# Minibinder variants against a Uma2 family endonuclease

The target was a Uma2 family endonuclease from Bacillaceae, or possibly one domain of it.

Target sequence: MVIPDKKDIYSYADYLSWDEGGRIELIGGVIFNMSPTPSRKHQQVLRELSTAFSIFLRDKECEVFFAPFDVRLLADNKQDEDINNVVQPDLSIVCDQEKLDDRGCNGAPDMIIEVLSPSSVKLDRWKKYHLYEKAGVKEYWLVIQSTNQ

Its site combined a strand running from E139 to S146 with a helical face bearing V45, E48, L49, A52, F53 and F56. The binder, a 67-residue minibinder, paired its third strand with that target strand through backbone hydrogen bonds.

Starting binder: ATVRLLSVEGNIVRVELVIGRLRLEIERRINPGPLDPNDPEDVEAIRELLSKERISRPVLRALERRR

Computed backbone of the complex, before any changes:
């Protein structure tokens, strides 16, 4: 990955110029960093949850999406150069179809689900949940596989 | 699938979900936003939360004690 010029604050326009394929998140214009390579357990959790949501939502107006899927937050009425929050949640449930476009979701999903990785730190979780609350995400799930298998 | 309530602390509801062969602990953070009692969608959201949170009755009592 090549980050062209050092900036204090990066935008979605900067994000789109990077040839990284959605491995970078921006929170407040700061590179928040990459999702780790999903483990087998992470994949199994997402498969079970996405299946349950897909079945539940099959005849409803909401849709479930899974990473990679770009979500722009606090982006209402902003140009790409002014959007400073871009995330890729493990699962996103979007009920407002007007937020969906060819690049993902422009605006807060109704629900975001993220599976906790072993490398997750408390400060990063705190930053994410504050962003989601401020952006208007109605419900945020942090999922922990609590039983050793 | 089964759901068991673990704790409630303000807008944070922790549950255990058993689905397939998985046992998951889920930390749910619920942000309803500003609620309008005249908005049918907001009324339904409150009703749905209360009906699905029967075992969350201690949280309801705590909210009543606050005012």

All structures and binding outcomes here were computed, not measured. Each step made one or more replacements in the template, meaning the best design up to that point.

1. I30E replaced an isoleucine in the binder's third strand that rested against target E139. Once it was introduced, the design became a weaker predicted binder, and the template was kept. No reliable pose emerged, although repulsion between the two carboxylates was a plausible cause.

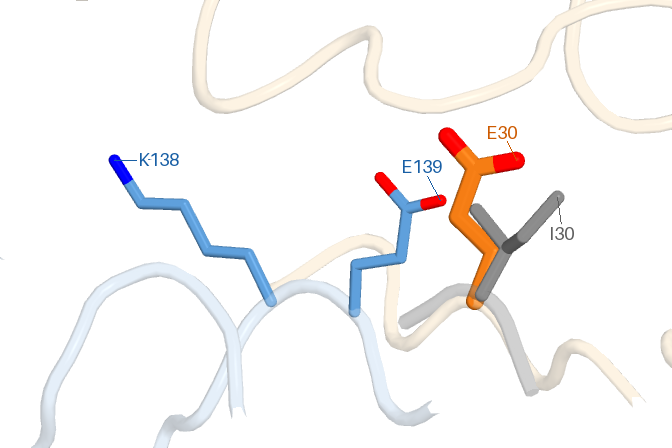
I30E beside target K138 and E139, with the old side chain gray, the new one orange and target residues blue. In every panel, a dashed line is a polar contact in that particular model; the description keeps to bonds found in a majority of the models.

2. I26V shortened a third-strand residue lying against target W141 and V143. The variant gave about the same predicted affinity and was not adopted. The pose shifted, but valine reached both partners, suggesting that the extra carbon was dispensable.

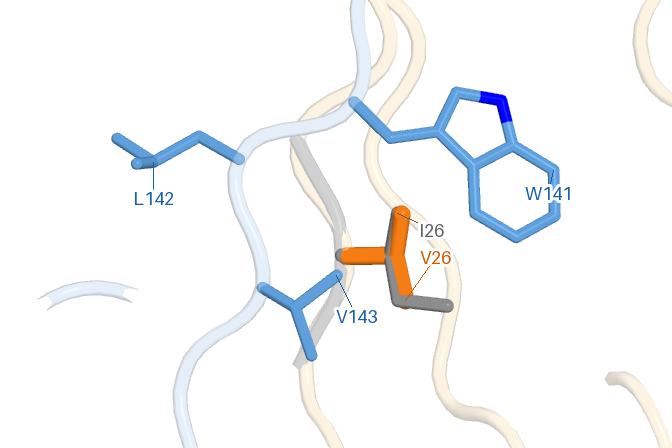
I26V with target W141, L142 and V143.

3. L49Y in the binder's first helix and P58D in its second replaced residues with no lasting target contact. Next to the template, the variant was predicted to bind better, and both were carried forward. D58 now touched target F56, while Y49 still had no stable partner. The added contact may have helped, but neither replacement was tested alone.

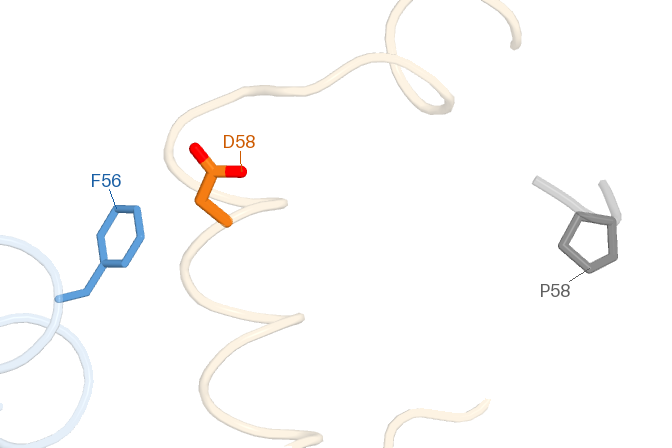
P58D near target F56, with the old binder laid onto the new pose.

4. E27D changed a strand residue whose backbone bonded to target L142, and S56V changed a second-helix serine that touched target M111 and W141 and hydrogen-bonded to E139. The variant was a worse predicted binder than the template and was dropped. D27 preserved the backbone bond, whereas V56 retained only W141. Losing the serine hydroxyl was a likely cost, though aspartate's poor fit to strands may also have counted.

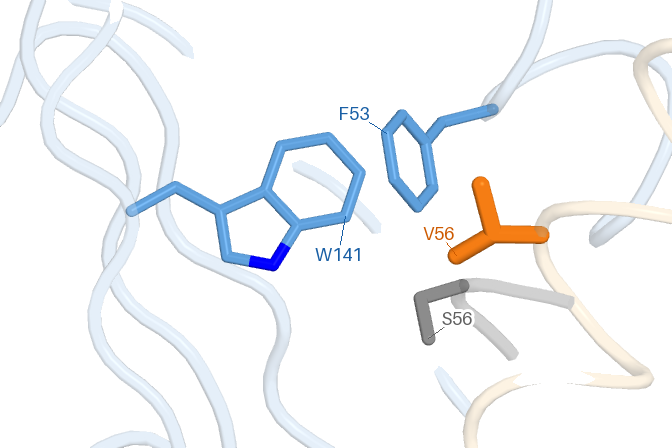
S56V near target F53 and W141, with the old binder laid onto the new pose.

5. L24V trimmed a third-strand leucine nestled among target V45, V143 and Q145. Its predicted affinity came out about even with the template, which stayed. Valine kept those partners, apparently enough for this largely nonpolar patch. Binder L22 moved from target V45 and E48 to Q44, and binder E53 approached the like-charged target E139.

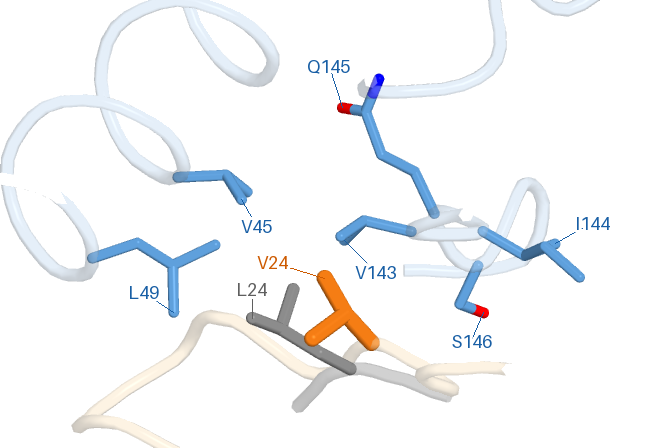
L24V among target V45, L49, V143 and Q145.

6. R28S removed a third-strand arginine that formed a salt bridge with target E139 and leaned on W141. After this replacement, predicted affinity was higher, and the variant became the template. Serine hydrogen-bonded to target E139, while binder I26 lost touch with target V143. A compact polar group probably suited this spot better than a long, flexible one, even at the price of a salt bridge.

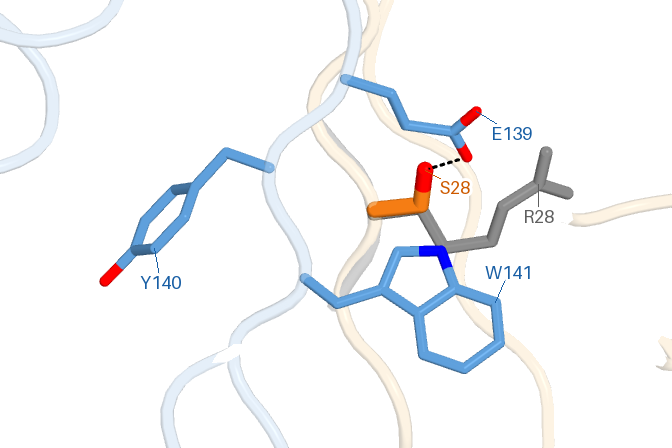
R28S with target E139, Y140 and W141.

7. I55E put an acid in place of a second-helix isoleucine that contacted target F53 and C62. With it, the design became a much weaker predicted binder, so it was discarded. Glutamate found no stable partner, binder R54 and S56 lost their bonds to target E139, and S56 also left target M111. A charge facing nonpolar surface probably unsettled this region, outweighing new contacts from binder L24 and S28.

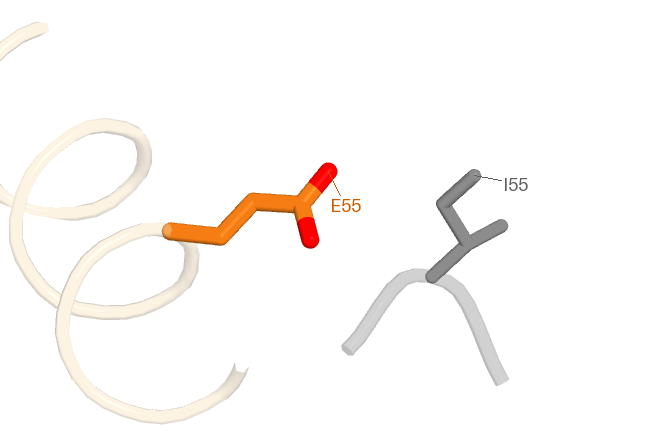
I55E, with the old binder laid onto the new pose and no target residue close enough to draw.

8. L24M altered the leucine touching target V45, V143 and Q145, and R66A removed a second-helix arginine that grazed target I55. The pair gave a predicted affinity gain and was retained. M24 exchanged target Q145 for L49, and A66 made no lasting contact. Binder L22 reached target Q44, binder I26 regained target V143, and binder S28 bonded to target W141. This step could not separate the two replacements' contributions.

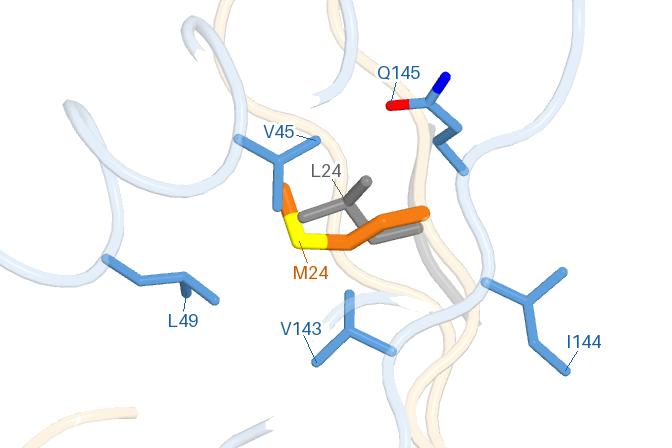
L24M among target V45, L49, V143 and Q145.

9. L22G removed a third-strand side chain touching target Q44, V45 and E48, while R29V changed a residue on the same strand that lay against target Y129 and paired with Y140's backbone. Next to the template, the variant was expected to bind worse and was set aside. V29 preserved both interactions, but G22 held none. Lost packing and glycine's flexibility offered the likelier explanation, without clearing R29V.

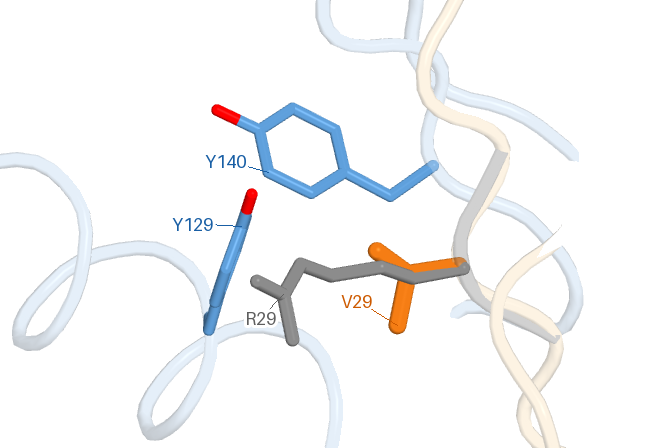
R29V with target Y129 and Y140.

10. E27W, N31L and L60Y spanned the binder's strand, following loop and second helix. E27 had paired with target L142, N31 had bonded to the backbone of target E133, V137 and K138, and L60 had touched target W141. The variant was a far worse predicted binder than the template and was rejected. With no dependable pose, crowding by the aromatics and loss of asparagine's polar side chain remained conjectures.

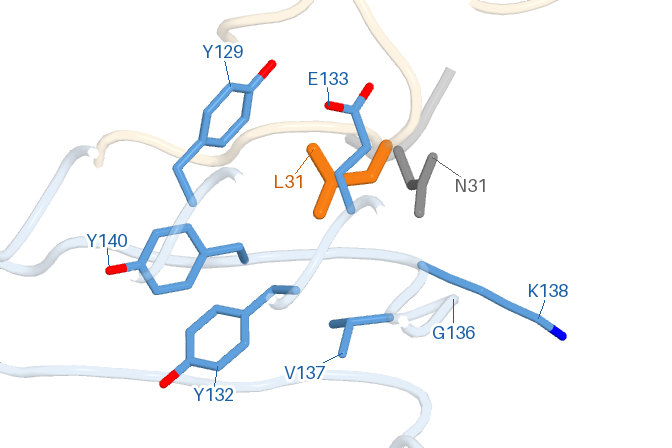
N31L near target E133, V137 and K138.

11. L22V, M24F and D58K changed residues touching, respectively, target Q44, V45 and E48; target V45, L49 and V143; and target F56. Set against the template, predicted affinity came out behind, and none was kept. All three held their partners, but binder R23 lost its backbone bond to target S146, and binder I55 left target F53. The altered shapes may have nudged the binder out of alignment.

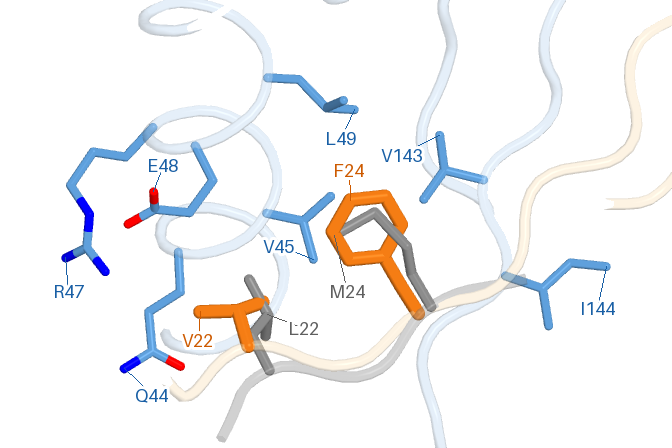
M24F and L22V with target Q44, V45, E48, L49 and V143.

12. M24L restored leucine where methionine touched target V45, L49 and V143. Afterward, predicted affinity was about the same, so the template kept methionine. Leucine traded target L49 for Q145, and binder L22 lost target Q44. The two side chains seemed interchangeable, which pointed to R66A as the likelier contributor in step 8.

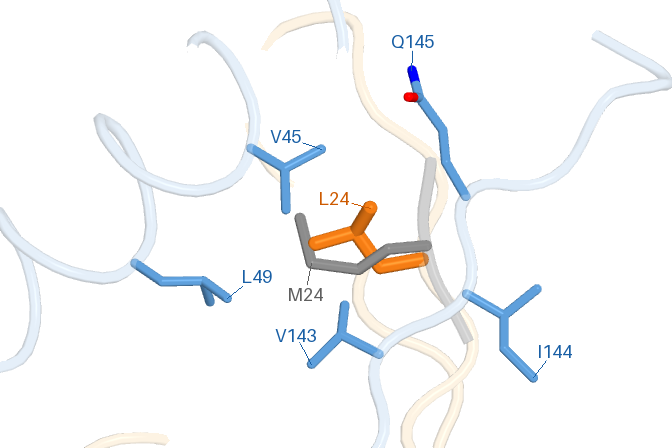
M24L among target V45, L49, V143 and Q145.

13. R54H replaced a loop arginine salt-bridged to target E139, and A66R replaced an alanine with no lasting contact. Once both were introduced, the design became a weaker predicted binder, and the template stood. H54 only brushed target E139, R66 grazed target I55, and the binder's own I55 lost target C62. Either the missing salt bridge or the returning arginine could have been responsible.

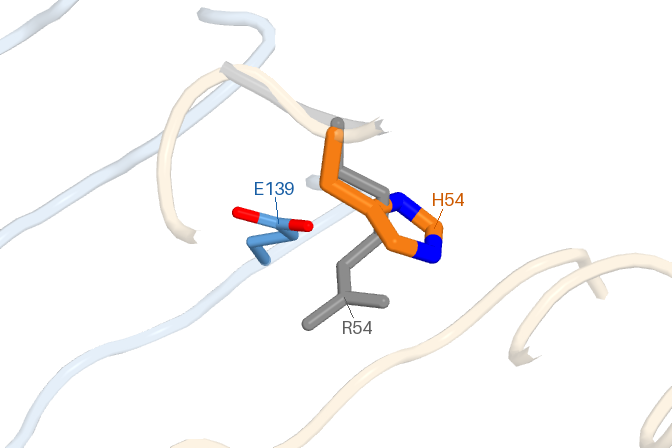
R54H beside target E139.

14. M24L, L35Y and R54H changed the methionine on target V45, L49 and V143, a loop leucine without a stable partner, and the arginine bridging to target E139. The combination gave a predicted affinity gain and became the template. L24 kept methionine's partners and added target Q145, Y35 made a backbone hydrogen bond with target E133, and H54 rested on E139. Binder Y49 now touched and hydrogen-bonded to target E139, while binder S28 let go of it. This rearrangement may have compensated for the salt bridge, although L35Y was never tested alone.

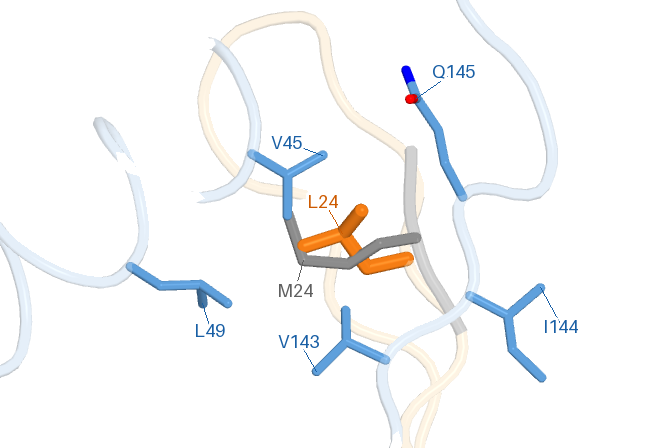
M24L with target V45, L49, V143 and Q145.

15. I55L and S56G changed second-helix neighbors that both made backbone hydrogen bonds with target E139. I55 also touched target M111, and the serine had further bonds to target E139 and W141. Next to the template, the variant was predicted to bind far worse and was dropped. L55 reached target F56, I93 and M111, but G56 kept only its backbone bond, and binder Y35 and Y49 disengaged. Broader nonpolar contact apparently could not replace the polar network.

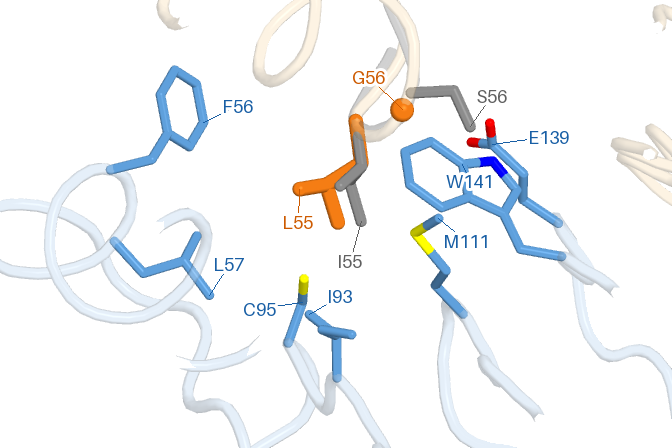
I55L and S56G with target F56, I93, M111, E139 and W141.

16. I30Y enlarged the strand residue against target E139, and L60I reshaped the helix residue against target W141. The variant was a far worse predicted binder than the template, which was retained. Both contacts survived and binder N31 gained hydrogen bonds, but binder Y35 and Y49 lost target E133 and E139, respectively. Added bulk or altered branching may have displaced them.

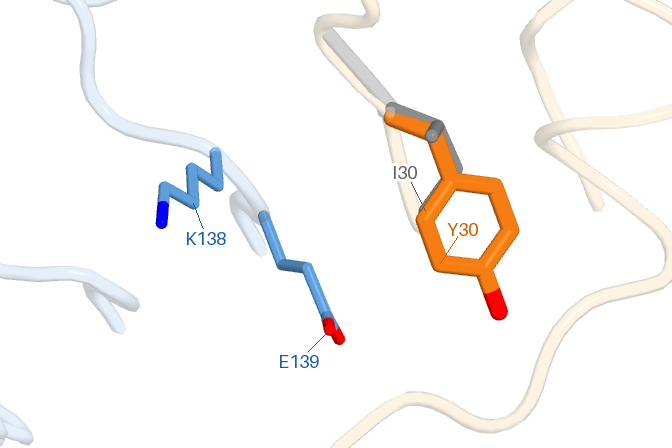
I30Y beside target K138 and E139.

17. D58Y placed an aromatic ring where aspartate touched target F56. Set against the template, its predicted affinity came out far behind, and aspartate stayed. Tyrosine still met F56, and binder N31 gained contacts, but binder Y35 and Y49 again lost their partners. The local contact did not explain the drop, which may have reflected a wider shift.

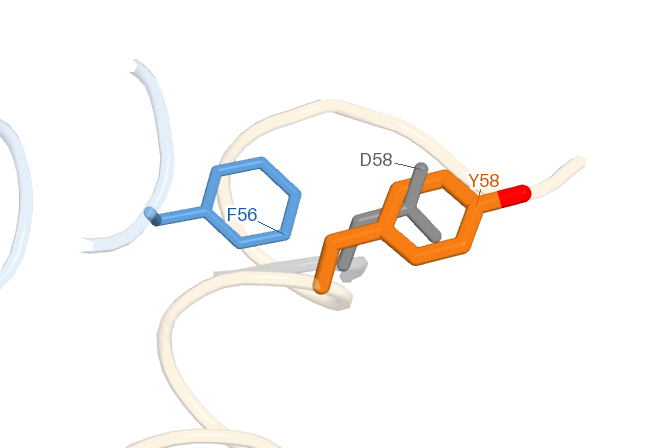
D58Y beside target F56.

18. L24F, R29S and L60F replaced residues touching, respectively, target V45, L49, V143 and Q145; target Y129 and Y140; and target W141. After these replacements, predicted affinity was much lower, and the template was unchanged. Most contacts persisted, but F24 lost target L49, binder L22 moved from target V45 to Q44, and binder V59 left target W141. The rings may have been too bulky, though R29S could have shared the blame.

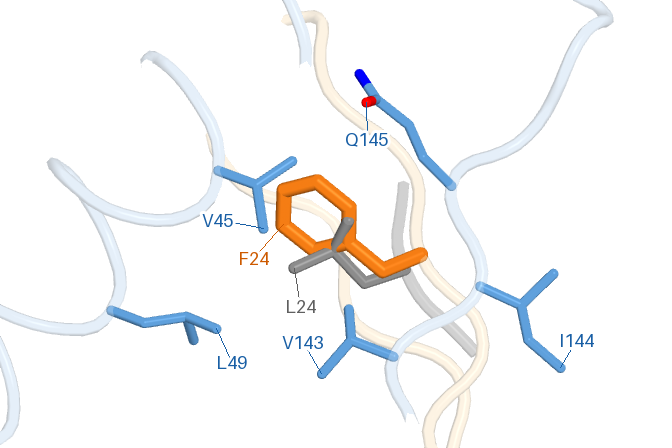
L24F among target V45, L49, V143 and Q145.

The best design was the template from step 14, predicted to bind far better than the start and modelled with a confident interface. It carried R28S, L35Y, L49Y, R54H, P58D and R66A.

Final binder: ATVRLLSVEGNIVRVELVIGRLRLEIESRINPGPYDPNDPEDVEAIREYLSKEHISRDVLRALERAR

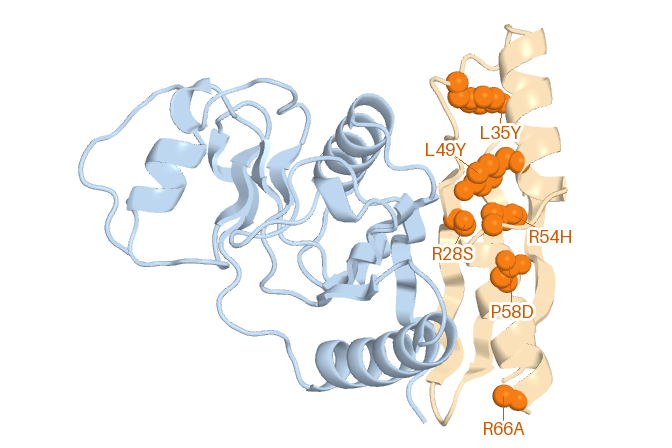
The final complex, with the target pale blue, the binder pale orange and side chains that differ from the start as orange spheres.

Overall, the predictions favored a binder whose residues 23 to 31 paired with the target backbone from S146 to K138. Along that strand, they favored aliphatic side chains at binder positions 22, 24 and 26, facing target V45, V143 and W141, with leucine, methionine or valine all tolerated at 24. Around target E139 and W141, the preferred arrangement was a hydrogen-bonding network from binder S28, Y49 and S56, with I30 and H54 alongside and N31 and Y35 near target E133. In the binder's second helix, the best model used nonpolar I55, V59 and L60 to cover target M111, F53, F56 and W141, with aspartate at 58 and alanine at 66.

The predictions disfavored glutamate at binder positions 30 and 55 and tyrosine at 58. Less directly, because the evidence came from combined replacements, they also argued against shrinking L22, removing the hydroxyl at 56, or placing aromatic rings at 24, 30 or 60.